Researcher: The target is the RNase P modulator RnpM from Amphibacillus, and the binder is a nanobody.

Target sequence: MPKKNKKIPLRKCIITQEMKPKQELIRVVKTKDGDVFVDPSGKKNGRGAYVSHDLSIVDQAESSQSIERHFQVKAIKEVYQDLRKVIQGEDLE

Starting nanobody: QVQLVESGGGLVQAGGSLRLSCTASGYLSDNYIMAWYRQAPGKERELVAAIDSGGNTLYADSVKGRFTISRDNTKNTVSLQMDSLKPEDTAVYYCNADDDYDDDDYAESFWGQGTQVTVSS

What is the site like?

Modeller: It is rich in lysine and arginine, spanning the target's K7 to K12 stretch, nearby M19, and the loop and strand from G42 to Y50. Numbering is sequential along each chain, without an antibody scheme. All structures and effects here are computed predictions, plausible but untested by experiment.

Researcher: What does the mutation I33R do in CDR1?

Modeller: Predicted affinity falls sharply. I33 rests against target L10, R11 and M19, whereas the variant has no reliable pose. Arginine probably suits neither the nonpolar contacts nor the positive charge nearby.

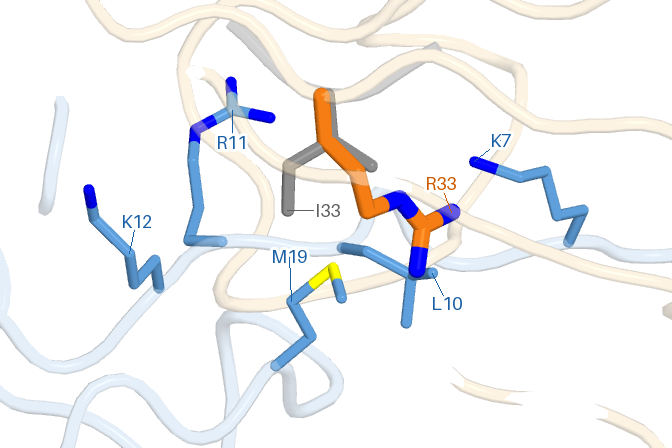
I33R overlaid on the earlier pose, with the old side chain gray, the new one orange, and target K7, L10, R11, K12 and M19 blue. Each close-up shows one of several predicted models, with close polar atoms joined by dashes; some don't hold up in repeat predictions, and the text doesn't count them.

Researcher: And D100E, in CDR3?

Modeller: Computed binding goes up. Aspartate contacts target R11, R27 and Y50; the longer glutamate instead forms a salt bridge with target K12 in a shifted pose. Binder D52 also gains contact with target M19, and binder Y101 with target H70, which may contribute. This variant becomes the parent sequence.

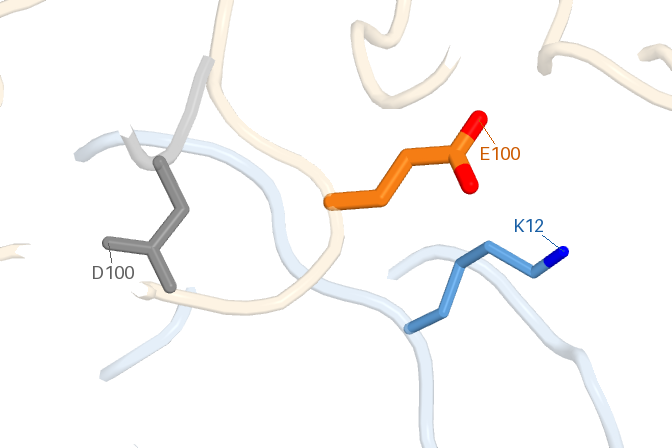
D100E beside target K12, with the old binder overlaid on the new pose.

Researcher: What about D98N, E100D and S109D together in CDR3?

Modeller: The predicted effect is negative. In the parent sequence, D98 meets target P9, E100 pairs with target K12, and S109 has no stable partner. The variant cannot be placed reliably, and no single mutation can be blamed.

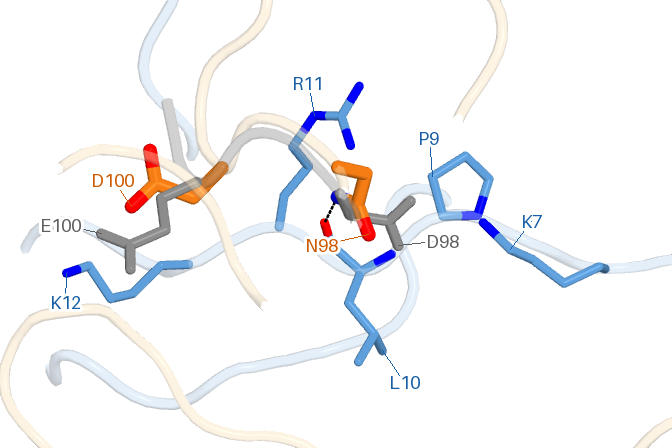
E100D and D98N with target K7 and P9 to K12.

Researcher: How does D103Y fare, further along CDR3?

Modeller: Predicted affinity rises. The aspartate only grazes target G46, while tyrosine lies against target R47, plausibly because a ring offers arginine a broad surface. Binder Y101 gains a backbone hydrogen bond with target G48, and binder D102 a salt bridge with target R11. The parent sequence now carries E100 and Y103.

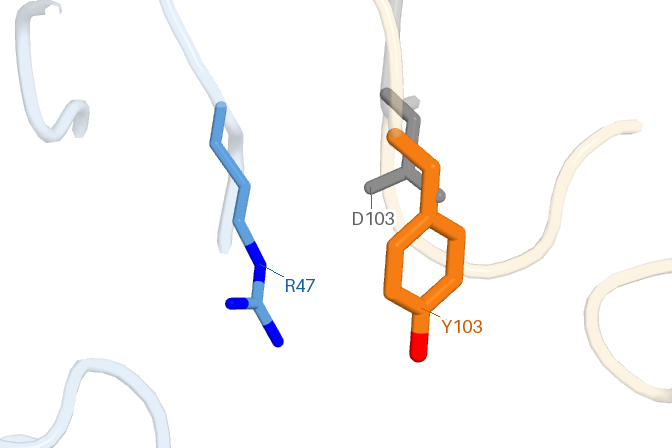
D103Y beside target R47.

Researcher: What happens with E100P?

Modeller: Computed binding goes down. Proline keeps the packing and backbone hydrogen bond with target K12 but cannot form the salt bridge, and binder N96 loses its hydrogen bond to target K7. Those losses, with nothing replacing them, may explain the drop.

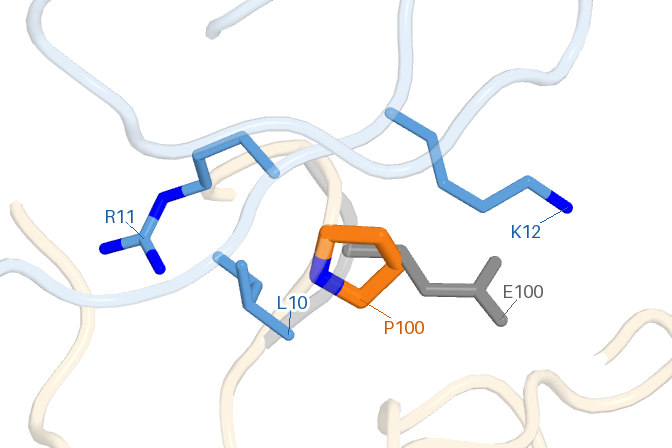
E100P with target L10, R11 and K12.

Researcher: And A50Y in the binder's CDR2?

Modeller: It is predicted to impair binding severely. Alanine sits against target M19, and with tyrosine no dependable pose emerges. There is probably too little room for a ring.

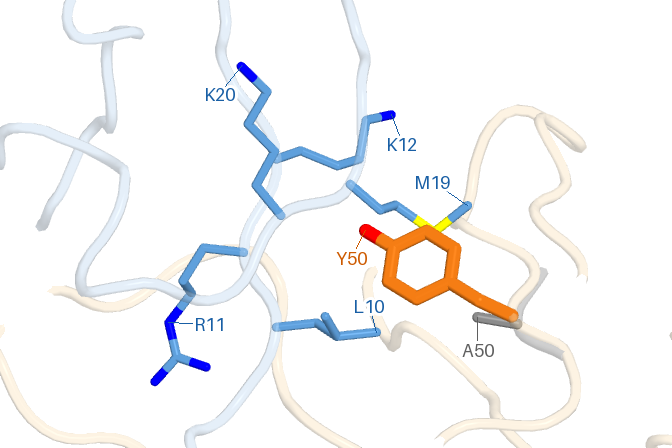
A50Y overlaid on the earlier pose, near target L10, M19 and K20.

Researcher: What does D98A do?

Modeller: Predicted affinity falls. D98 forms a salt bridge with target K7, contacts P9 and hydrogen-bonds to the L10 backbone. Alanine merely brushes this stretch, and binder N96 also loses its bond to K7. The likely cost is giving up polar contacts without compensation.

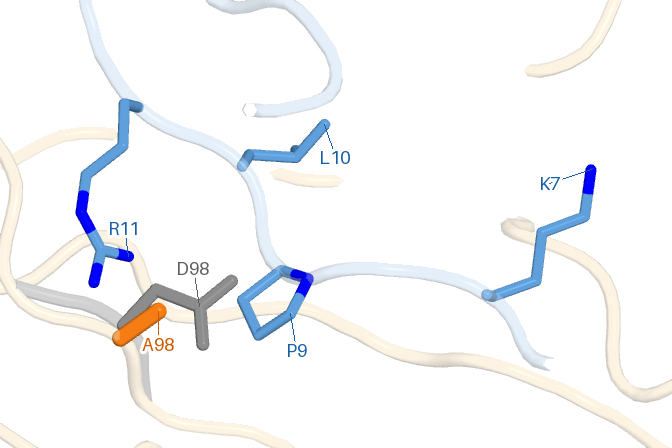
D98A with target K7, P9, L10 and R11.

Researcher: And Y101D in CDR3?

Modeller: Computed binding goes down steeply. Tyrosine lies against target K12, I14 and H70 and hydrogen-bonds to Q17 and G48. Aspartate makes only glancing contacts, and neighbouring bonds to target K7 and K12 disappear. Even on a basic target, negative charge seems a poor substitute for this ring.

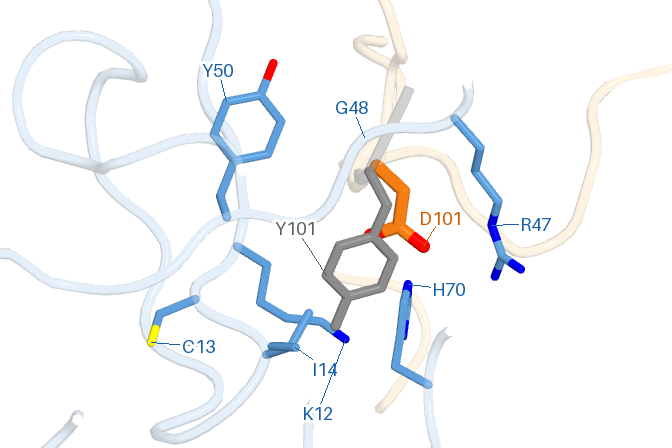
Y101D with target K12, I14, G48 and H70.

Researcher: What about I51L and L58M in CDR2, with E100F?

Modeller: The predicted effect is negative. Position 51 stays marginal, while M58 adds target L10 to its M19 contact. F100 gives up the bonds to target K12 and leans on R11, and in the shifted pose binder D105 pairs with target R27. Losing the hold on K12 may matter, but the mutations are not separated.

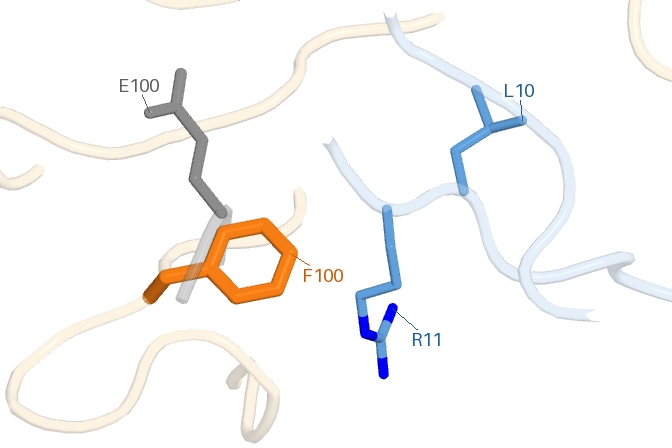
E100F near target L10 and R11, with the old binder overlaid on the new pose.

Researcher: How does N56D do in CDR2?

Modeller: It is predicted to impair binding. Both side chains only skim target M19, so local contacts do not explain it. Elsewhere, binder N96 and D98 lose their hydrogen bonds to target K7 and L10.

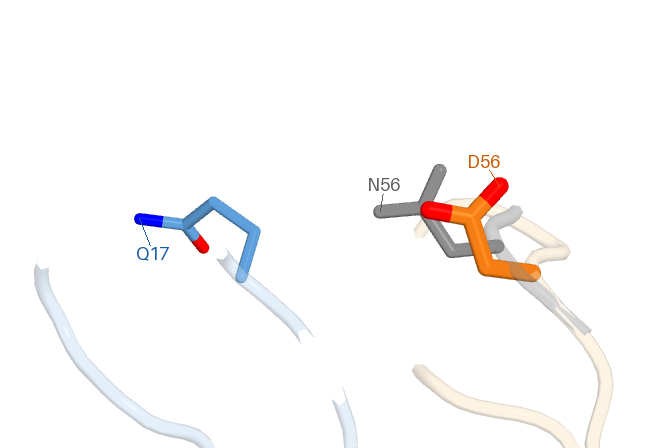
N56D beside target Q17.

Researcher: And L58F, D98E and Y103W together?

Modeller: Predicted affinity falls a long way. F58 largely loses contact with target M19. E98 trades bonds with target K7 and L10 for a salt bridge with R11, and W103 keeps target R47 while adding H70. The new contacts apparently fail to offset the losses, though each mutation's share is unclear.

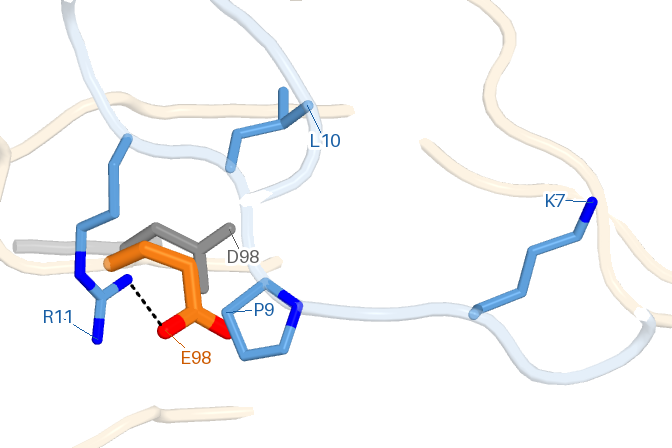
D98E with target K7, P9, L10 and R11.

Researcher: What comes of N56V, D98W and E100I?

Modeller: The predicted effect is strongly negative, with no trustworthy pose. N56 is peripheral, but D98 and E100 pair with target K7 and K12. Replacing both acids with hydrophobic groups probably suits this charged stretch badly.

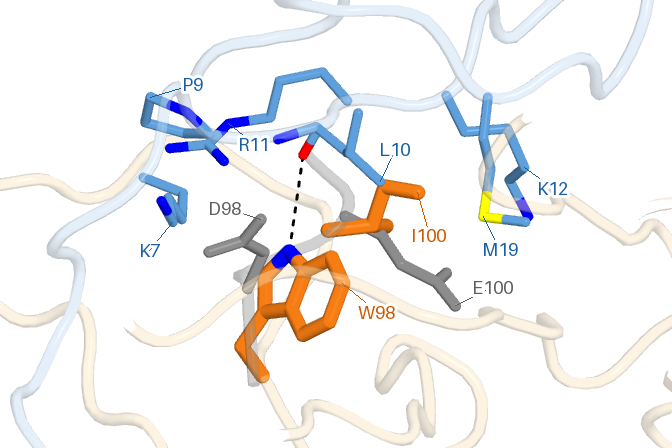
D98W and E100I with target K7, P9 to K12, and M19.

Researcher: And D52N in CDR2, with D98A and Y101D?

Modeller: Computed binding goes far down, and the variant finds no settled placement. It removes the acids that pair with target K12 and K7, along with the ring against target I14 and H70. D98A and Y101D are each unfavorable alone, so the role of D52N is unknown.

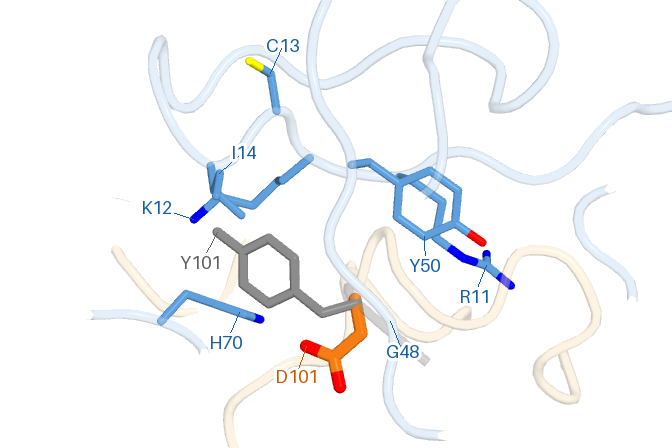
Y101D overlaid on the earlier pose, near target K12, I14 and H70.

Researcher: What about D98G, E100P and S109D?

Modeller: Together they are predicted to improve binding. Glycine gives up the bonds to target K7 and L10, and proline keeps the packing and backbone bond at target K12. Where S109 only grazes target K7, D109 forms a salt bridge with R11. Binder Y37 gains a hydrogen bond to the target's I8 backbone, and binder Y103 to target R47.

Since E100P and D98A are each unfavorable alone, the new contacts or an altered loop shape may compensate here, but the credit belongs to the combination. All three mutations enter the parent sequence.

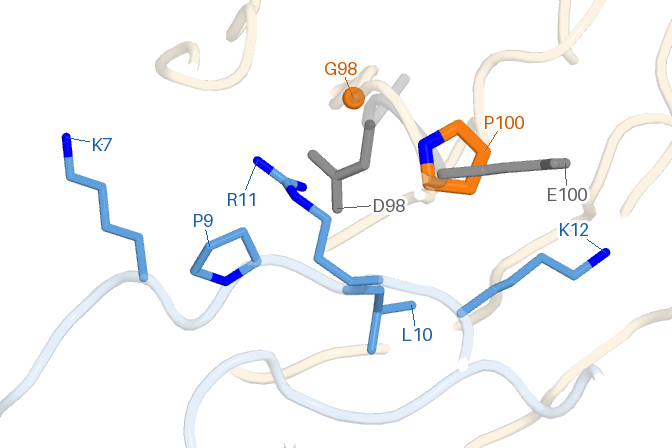
E100P and D98G with target K7 and P9 to K12.

Researcher: How do I51F, D104Y and D105H fare?

Modeller: Predicted affinity falls. Positions 51 and 104 hardly reach the target before or after. D105 in CDR3 contacts target N45 and hydrogen-bonds to the G46 backbone, and histidine loses both, a possible cause that this variant does not isolate.

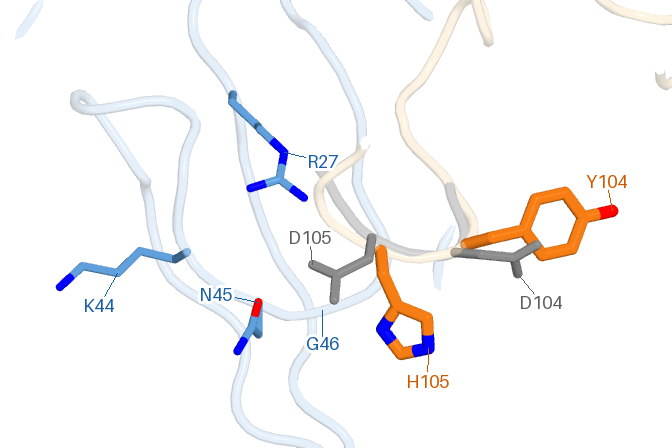
D105H and D104Y with target R27, K44, N45 and G46.

Researcher: And L28I in CDR1?

Modeller: Computed binding is essentially unchanged. Neither side chain makes lasting contact with the target, although binder R45 picks up target K7. The parent sequence keeps L28.

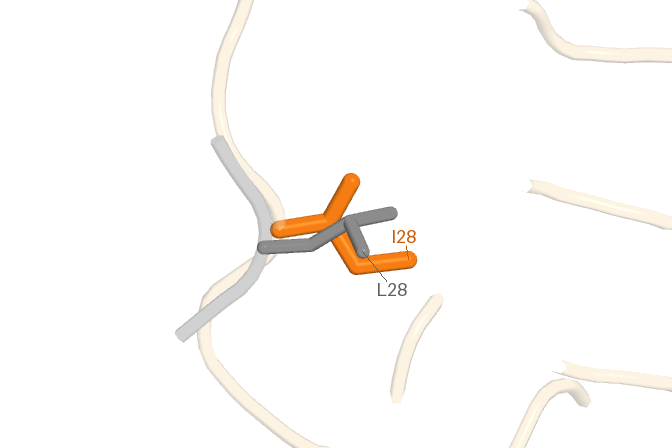
L28I, with no target residue close enough to draw.

Researcher: What do N56I, Y101R and D105G do?

Modeller: They are predicted to impair binding greatly. Position 56 stays peripheral, and G105 bonds to the backbone of target G46 but loses N45. Arginine replaces the tyrosine's packing and its bond to target Q17 with faint contacts. Given Y101D, the missing ring is a plausible cause, though not isolated here.

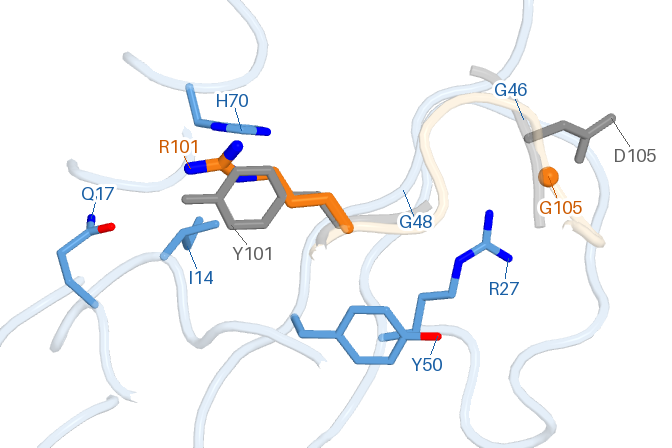
Y101R and D105G with target I14, Q17, G46 and H70.

Researcher: What about L58F by itself?

Modeller: Predicted affinity falls sharply. Leucine fits against target L10 and M19, while phenylalanine scarcely reaches M19. CDR3 contacts also rearrange, with binder Y103 losing target G48 and H70. The rigid ring probably fits this patch poorly, despite being hydrophobic.

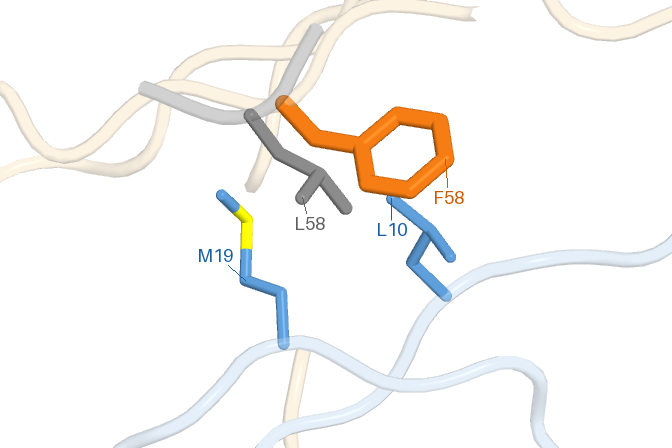
L58F with target L10 and M19.

Researcher: And D105R?

Modeller: The predicted effect is negative. Arginine loses the bond to target G46 but lies along K43, K44 and N45, making new hydrogen bonds. Meanwhile binder Y101 loses its bond to target Q17, and binder Y103 those to target R47 and G48. These losses, or added positive charge beside lysines, may outweigh the gains.

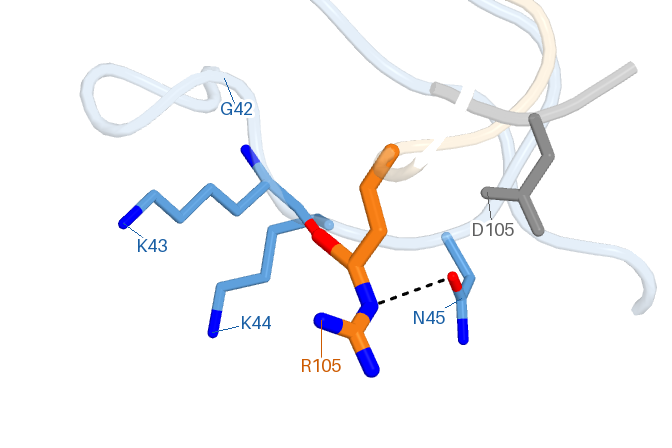
D105R near target G42 to N45, with the old binder overlaid on the new pose.

Researcher: Which design is best overall?

Modeller: The one carrying D98G, D100P, D103Y and S109D relative to the start. Its predicted affinity is far higher than the starting nanobody's, and its interface is modelled with moderate confidence.

Final sequence: QVQLVESGGGLVQAGGSLRLSCTASGYLSDNYIMAWYRQAPGKERELVAAIDSGGNTLYADSVKGRFTISRDNTKNTVSLQMDSLKPEDTAVYYCNAGDPYDYDDYAEDFWGQGTQVTVSS

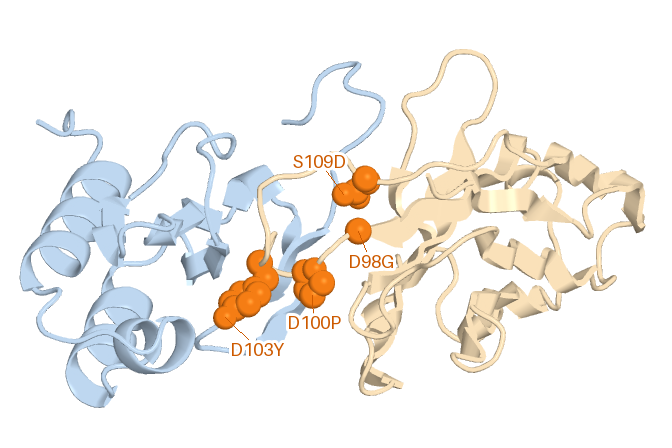
The final complex, with the target pale blue, the binder pale orange, and side chains that differ from the start as orange spheres.

Researcher: So what does this target want from a binder?

Modeller: The predictions favor compact aliphatic side chains around target L10 and M19: binder I33, L58 and a small A50. In CDR3 they favor tyrosine at 101, against target K12, I14 and H70, and at 103, against target R47. They also favor acids with specific partners: binder D52 with target K12, binder D102 and D109 with target R11, and binder D105 with the target's G46 backbone, although only 105 is changed on its own. Glycine at 98 and proline at 100 are supported only as a set with D109.

The predictions argue against arginine at 33 or 105, aromatic bulk at 50 or 58, a charged replacement for Y101, an acid at 56, and removing the acids at 98 or 100 without compensating contacts.